# Reading a nanobody interface: an MbcA/ParS/Xre antitoxin

The starting design is a 123-residue nanobody modelled against an MbcA/ParS/Xre antitoxin family protein from Pseudomonadaceae.

Target sequence: MGSADGYLSAAMSLQASEVFCRLVETLDALLELYEGDLEGALRWLTAPNVVLANERPVELLATEAGTRAVQQAIHAIEYGLPV

Starting design: QVQLVESGGGLVQAGGSLRLSCAASGSISNFQVMGWYRQAPGKERELVAAISVNGGTNYADSVKGRFTISRDNAKNTVYLQMNSLKPEDTAVYYCNFDRFGFPSPTDDGYGYWGKGTPVTVSS

Here is the predicted structure of the unmutated complex.
């Protein structure tokens, strides 16, 4: 495998790992809010959400800006804040 | 104990208008979305419109351009203005205040539901 192919493969693997970590962190926070109700947490991640411009939160995790929006929404729910 | 109270339903001729109101009968905290759902006889409950506490909205395709959801900024009150009503809009309309921000037609225990207000649109 050439050096250029190795660099590209490693860079894409790092990005996929970052998205996966953001998903795990987000699900963990939702499970706390849902008190262990995994089905509820997964619905929140996968359904269009009015406070997130009708986007599906799981899709927003693909970017850092989308992840910040999702994390801010979870924080608002946790503390009873407006979003 | 909090109850949501809907009002404004009734009988109206096709092409007419109604305005539904929903107010909480107590102190509500920890909600992000207010919404209207409807259930016609023999059908599942479906989303009609939802509005977030910051004003974002979502409408069912069947009501876009005819219905407008709004809220009173100073109160926990949500409204549904229904124009150009059709017989297929006949249903019981329920309001919902939800903690988590996604509209769900089923009661999953994380929000408040009203008892419903019937709307009948005659031809």
């Amino acid at each position: 495998m050439g050096s250029a192919d190795g660099y590209l493969s490693a860079a894409m693997s790092l990005q996929a790992s970052e998205v996966f970590c953001r998903l795990v962190e987000t699900l963990d926070a939702l499970l706390e809010l849902y008190e262990g109700d995994l089905e509820g947490a997964l619905r929140w991640l996968t359904a269009p959400n009015v406070v997130l411009a009708n986007e599906r939160p799981v899709e927003l995790l693909a970017t850092e800006a989308g992840t910040r929006a999702v994390q801010q929404a979870i924080h608002a729910i946790e503390y009873g804040l407006p979003v | 104990q909090v109850q949501l109270v809907e009002s404004g339903g009734g009988l109206v001729q096709a092409g007419g208008s109604l305005r539904l109101s929903c107010a909480a009968s107590g102190s509500i905290s920890n909600f992000q979305v207010m919404g209207w759902y409807r259930q016609a006889p023999g059908k599942e409950r479906e989303l009609v419109a939802a509005i977030s506490v910051n004003g974002g909205t979502n409408y069912a395709d069947s009501v876009k351009g005819r219905f407008t959801i709004s809220r009173d900024n100073a109160k926990n009150t949500v409204y549904l203005q229904m124009n150009s009503l059709k017989p297929e809009d006949t249903a019981v309309y329920y309001c919902n205040f939800d903690r988590f921000g996604f509209p769900s037609p089923t009661d999953d225990g994380y929000g408040y539901w009203g008892k419903g207000t019937p709307v009948t649109v005659s031809s």

Residues are numbered sequentially along each chain, without an antibody numbering scheme. All structures and changes in binding described here are computed, not measured.

The binder's CDR3 lies against the target's helices: F100 nestles among target L33, Y34, W44 and I77, F102 rests on target R43 and A47, and D108 forms a salt bridge with that arginine. Binder V33 in CDR1 and S52 in CDR2 meet a target loop at V50, while binder Q32, V53 and N54 hold the target's C-terminal tail.

Each candidate is compared with the parent sequence, meaning the best design so far. Replacements are always in the binder.

## Candidate 1: F100I + F102W + S104F

This candidate scores below the parent sequence. It changes both CDR3 phenylalanines and adds a ring at position 104, where serine has no stable contact. No reliable bound structure emerges, so the cause cannot be traced.

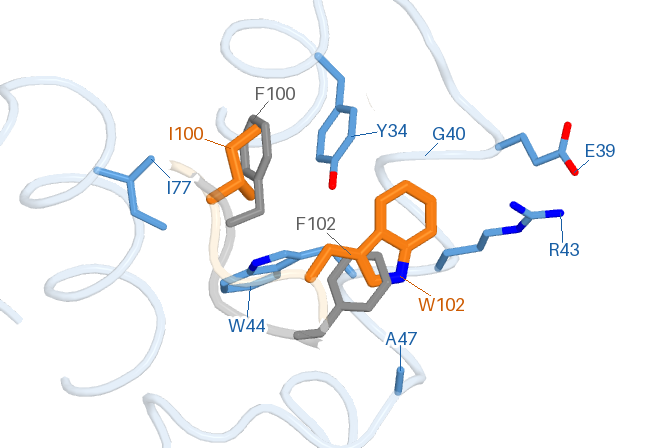
F100I and F102W near target Y34, R43, W44 and I77, with old side chains gray, new ones orange and target residues blue. These views use one predicted model apiece and draw its polar contacts as dashes; the text counts only contacts that most of the models share.

## Candidate 2: A50G + S52T + F100L

These replacements are predicted to weaken binding. Binder A50 only grazes target V50, S52 lies against target V50 and V51, and F100 occupies the hydrophobic site beside target W44. Leucine keeps that nonpolar character with a different shape, but the placement is too uncertain to judge its fit.

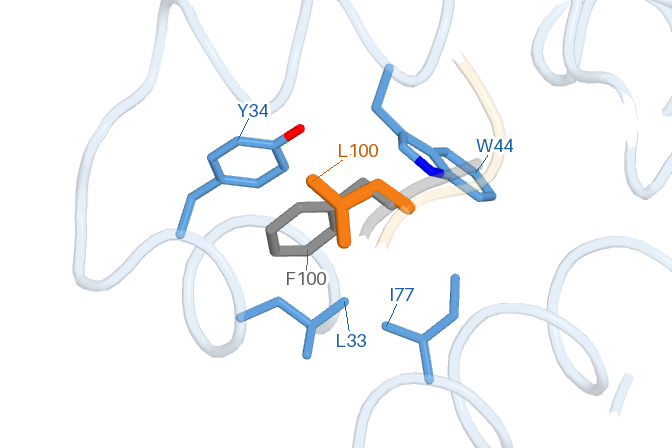
F100L beside target L33, Y34, W44 and I77.

## Candidate 3: N58L + F102W + P105I

Predicted binding is essentially unchanged. Binder L58 adds target V50 to its contact with target N54, W102 meets target R43 and A47 as phenylalanine does, and I105 finds no lasting partner. The backbone of binder F100 and G101 loses hydrogen bonds to target N49 and V50, perhaps offsetting the extra packing.

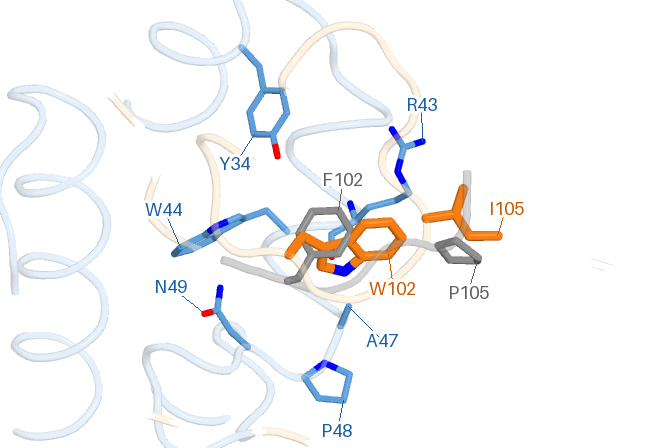
F102W and P105I with target Y34, R43, W44 and A47.

## Candidate 4: N58L + F100I + P105I

The combination is predicted to stabilize the complex greatly and becomes the parent sequence. Binder L58 now covers target P48, V50 and N54, a largely nonpolar patch that plausibly suits leucine. I100 keeps target L33, Y34 and I77 and its backbone bond to W44, but gives up packing on W44 and the bond to N49. I105 brushes target E39 and R43.

The neighbouring loop gains backbone hydrogen bonds, from binder F102 to target Y34 and from P103 to target R43, though binder G101 and Y110 lose bonds. Candidate 3 shares two of these replacements, so the difference lies in having I100 with F102 rather than F100 with W102. The smaller isoleucine may let the loop settle differently.

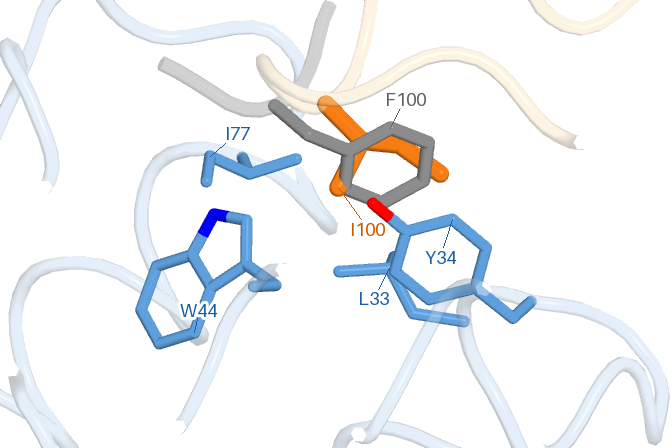
F100I among target L33, Y34, W44 and I77.

## Candidate 5: F102W + S104F

Predicted binding is sharply reduced. Binder F102 lies across target R43, W44, A47 and N49, with a backbone bond to Y34. W102 loses most of this, contacting target P48 and N49 instead. F104 gives up serine's hydrogen bond to target D37 for a glancing touch on R43. In this parent, the two larger rings seem to unseat the loop.

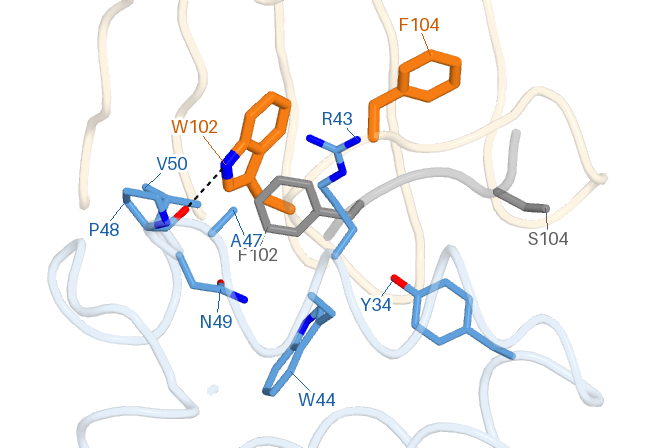
F102W and S104F near target Y34, R43, P48 and N49.

## Candidate 6: V53P + I105M

The pair is predicted to be deleterious. Binder V53 packs against target P82, whereas proline only skims V83. M105 loses isoleucine's light contacts, and binder S104 lets go of target D37. Both CDR2 and CDR3 thus lose some grip, and either could account for the decline.

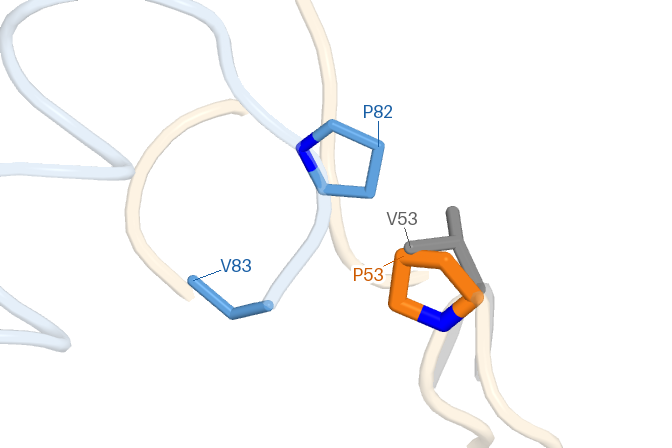
V53P beside target P82 and V83.

## Candidate 7: N54S + F102W + S104F

This candidate scores far below the parent sequence. Binder S54 preserves asparagine's hydrogen bond to the backbone of target V83. However, W102 retains only target A47, F104 has no steady partner, and binder P103 loses its bond to target R43. As in candidate 5, the trouble appears to lie in CDR3.

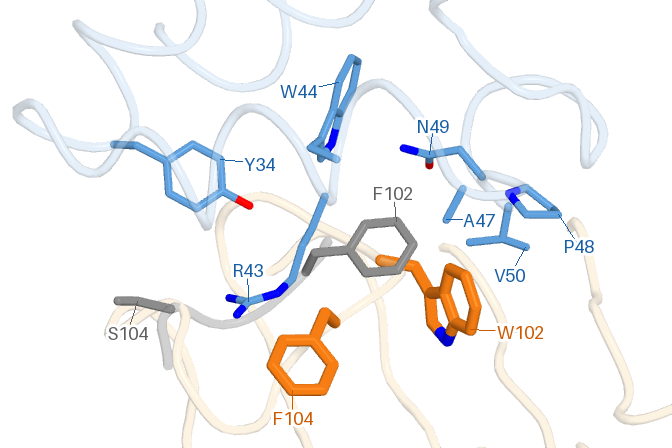
F102W and S104F near target R43, W44 and A47.

## Candidate 8: S52T + L58N + I100F

These replacements are predicted to destabilize the complex. Binder T52 adds target V51, but N58 gives up target P48 and V50. F100 touches the same residues as isoleucine, yet the backbone bonds from binder F102 and P103 to target Y34 and R43 disappear. Since I105 remains, it apparently cannot sustain that arrangement alone.

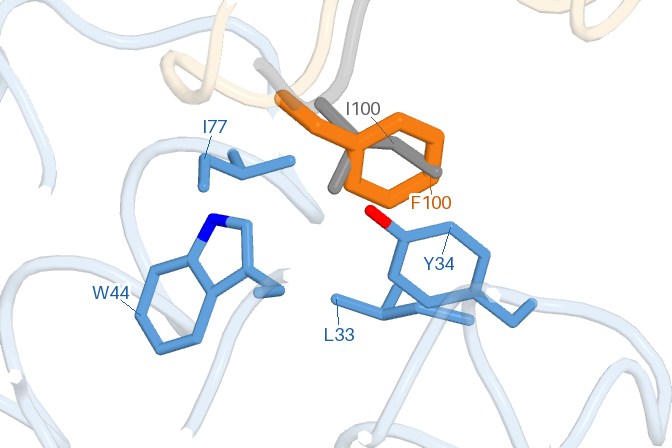
I100F among target L33, Y34, W44 and I77.

## Candidate 9: I100D + P103F + S104D

The set is predicted to be strongly deleterious, and no dependable binding mode is found. D100 would bury a charge among target L33, Y34 and I77, while D104 would face the like charge of target D37. P103F also removes a backbone constraint. Each is a plausible cost, but none is isolated.

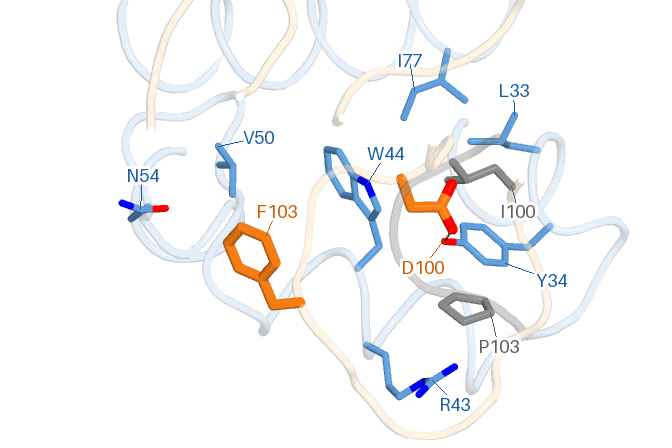
I100D and P103F with target L33, Y34, R43, W44 and I77.

## Candidate 10: L58E + R99D + I100L

Predicted binding falls steeply, leaving no trustworthy structure. E58 would put a charge on the patch at target P48 and V50. R99D reverses a charge at a position that lightly contacts target L33, I77 and the acidic E78. These liabilities obscure any effect of leucine at position 100.

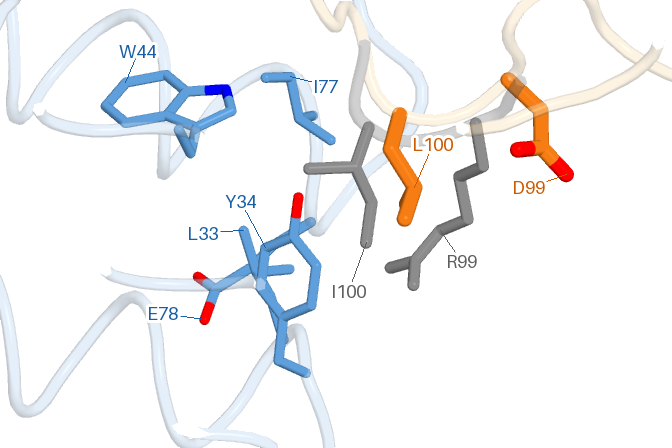
I100L and R99D near target L33, Y34, I77 and E78.

## Candidate 11: F102W + Y110R

This pair is predicted to strengthen binding and is carried forward. Binder W102 keeps target R43, W44 and A47 and the backbone bond to Y34, while its indole NH, which phenylalanine lacks, bonds to the backbone of target P48. R110 trades tyrosine's hydrogen bonds to target Y34 and E35 for a salt bridge with D37, still packing on both. Binder I100 gains target W44, although P103 loses its bond to target R43.

Tryptophan sits differently here than in candidates 5 and 7, which suggests that its fit depends on the rest of the loop.

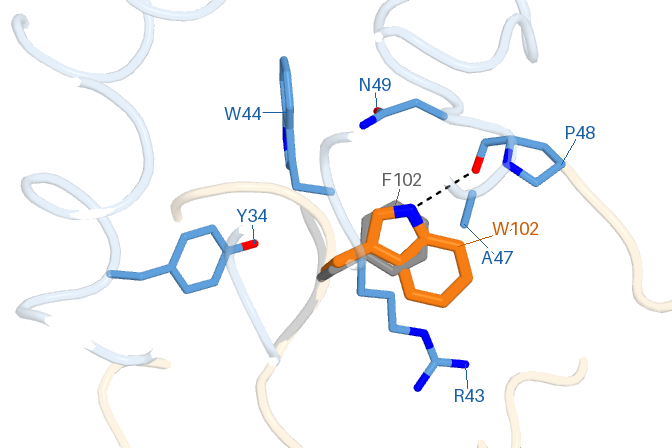
F102W with target Y34, R43, W44, A47 and P48.

## Candidate 12: G56V + R99W

The candidate scores well below the parent sequence. Binder G56 lies just within reach of target V50, and R99 hydrogen-bonds to the backbone of target I77. Valine could restrict the CDR2 backbone, and tryptophan may be unable to reproduce arginine's bond. With no convincing bound model, both remain conjectures.

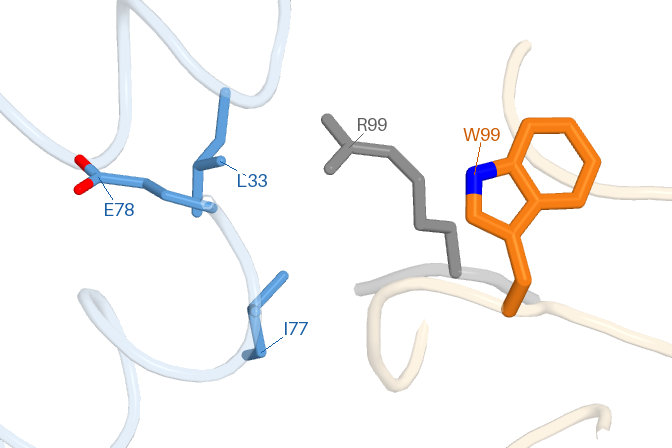
R99W laid onto the earlier design's pose, near target L33, I77 and E78.

## Candidate 13: V53I + N54S + S104F

Predicted binding is improved, making this the parent sequence. Binder I53 and S54 keep the contacts with target P82 and V83. F104 exchanges serine's hydrogen bond for packing across target Y34, E35 and D37. Binder I105 now bonds to D37 through its backbone and packs on target E39, and P103 regains target R43. Binder I100 and R110 lose packing on target W44 and E35, respectively.

This sequence differs from candidate 7 only by V53I and Y110R. One or both, perhaps the arginine within CDR3, apparently allow the two large rings to fit together.

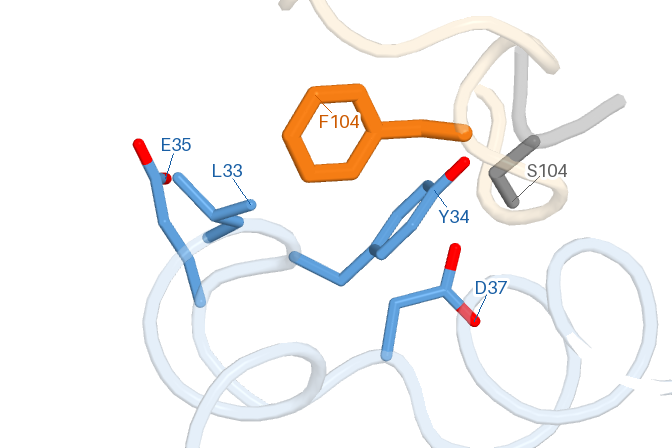
S104F against target Y34, E35 and D37.

## Candidate 14: V33I + I100V

These replacements are predicted to weaken binding severely. One adds a carbon where binder V33 meets target V50; the other removes one from the site formed by target L33, Y34 and I77. Crowding or a cavity could be responsible, but no reliable structure is available to distinguish them.

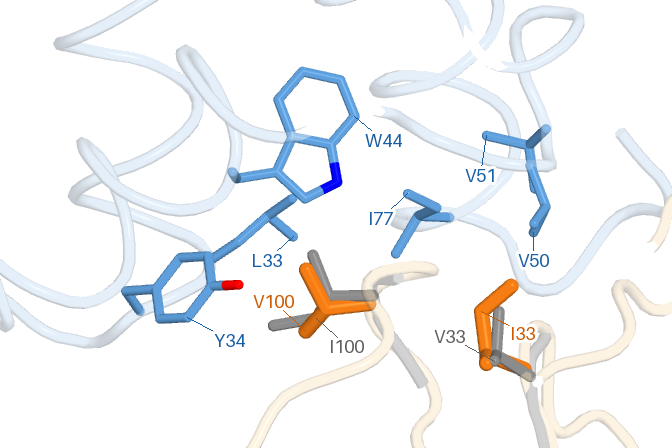
I100V and V33I with target L33, Y34, V50 and I77.

## Candidate 15: V33Y + G56T + T106I

The complex is predicted to be greatly destabilized, and the binder's position is unresolved. Y33 and T56 both add bulk beside target V50, where space may be short. T106I removes a hydroxyl from a residue that packs against target D37 and bonds to it through the backbone.

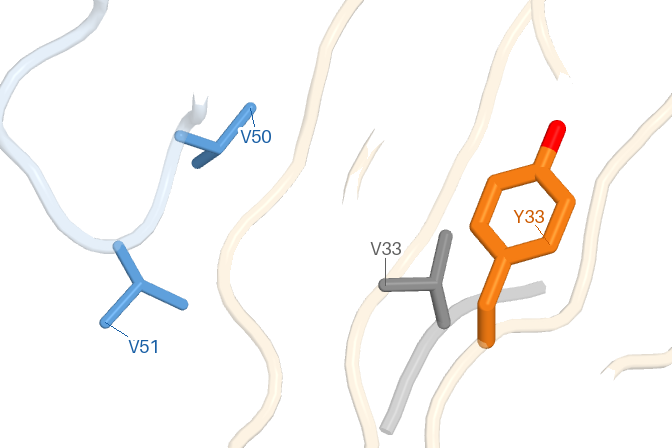
V33Y beside target V50 and V51.

## Candidate 16: N30H + V33W + P103Q

Predicted binding is greatly reduced, again without a credible placement. Binder N30 has only marginal contact with target I77 and G80. W33 is much bulkier than the valine against target V50, and Q103 could loosen the backbone that bonds to target R43. Every enlargement of position 33 so far accompanies a large decline, though always alongside other replacements.

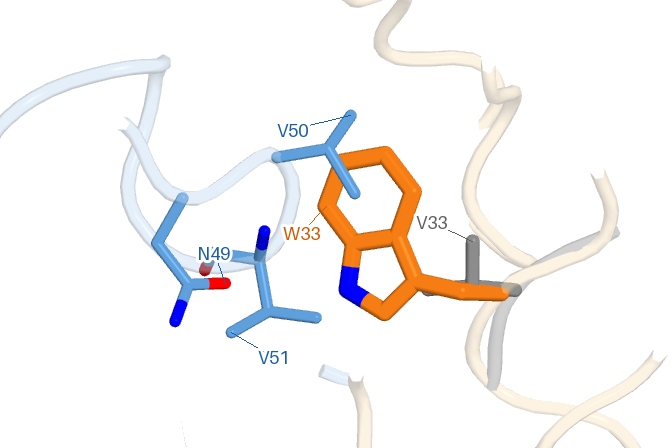
V33W laid onto the earlier design's pose, near target N49, V50 and V51.

## Candidate 17: N30T + P103Y + I105L

This set is predicted to be highly deleterious. Besides altering the peripheral N30, it removes the proline at 103 and reshapes the side chain that lies on target E39, G40 and R43. The bound structure is uncertain, as with the other replacements of P103, hinting that proline helps shape CDR3.

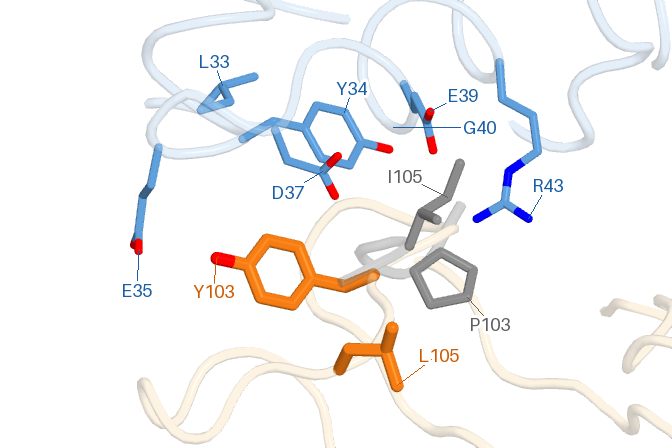
I105L and P103Y laid onto the earlier design's pose, near target D37, E39, G40 and R43.

## Candidate 18: I100F + W102F + I105P

Restoring these starting residues is predicted to weaken binding substantially. Binder F100 keeps isoleucine's partners, but F102 retains only a faint contact with target A47. P105 loses its hold entirely; proline has no backbone NH to donate to target D37. Binder F104 shifts from target Y34 to A47, L58 loses target P48, and P103 loses target R43. The loop's contacts appear to depend on one another.

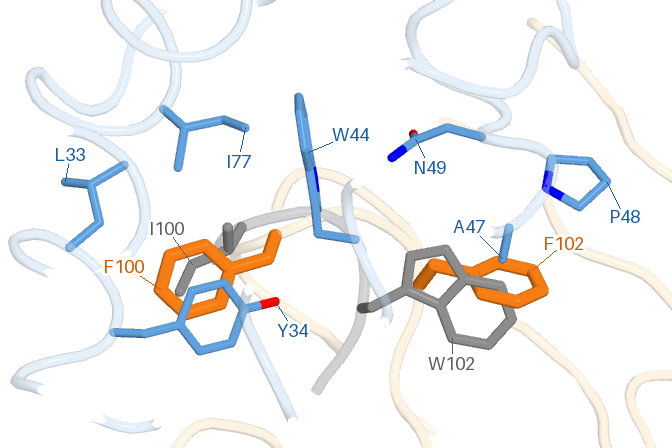
W102F and I100F with target Y34, W44, A47 and I77.

## What this target wants from a binder

Candidate 13 is the best overall, with a confidently modelled interface and predicted binding far above the start. It carries V53I + N54S + N58L + F100I + F102W + S104F + P105I + Y110R.

Final design: QVQLVESGGGLVQAGGSLRLSCAASGSISNFQVMGWYRQAPGKERELVAAISISGGTLYADSVKGRFTISRDNAKNTVYLQMNSLKPEDTAVYYCNFDRIGWPFITDDGRGYWGKGTPVTVSS

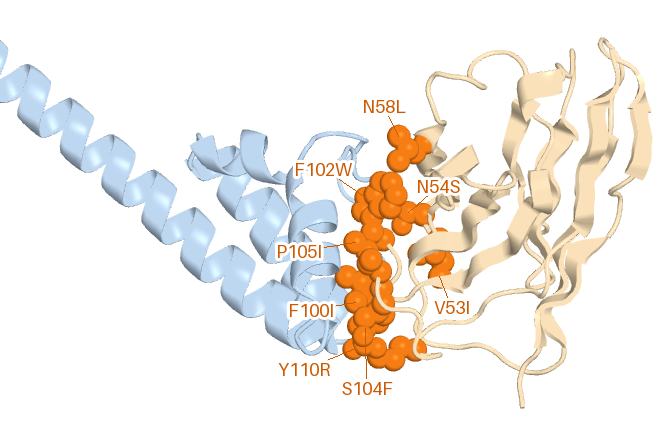
The whole final complex, with the target pale blue, the binder pale orange and side chains that differ from the start as orange spheres.

The predictions favor a CDR3 that combines nonpolar packing with backbone hydrogen bonds. Binder I100 fills the site at target L33, Y34 and I77, W102 spans target R43 to P48, and P103, F104, I105 and T106 follow the surface from target Y34 to R43. Arginine at 110 complements the acidic edge, pairing with target E35 in the final model, while R99 bonds to the backbone of target I77. These are preferences for a combination, since W102 and F104 also appear in candidates that score poorly.

Around target V50, the predictions favor compact residues at binder positions 33, 52 and 56, with leucine at 58. The target's tail takes a branched nonpolar side chain at binder position 53 and polar hydrogen-bond donors at 32 and 54.

The predictions argue against acidic residues at binder positions 58, 99 and 100, added bulk at 33 or 56, and replacing P103 or I100. Each warning comes from replacements made together, so it is less certain for any single residue.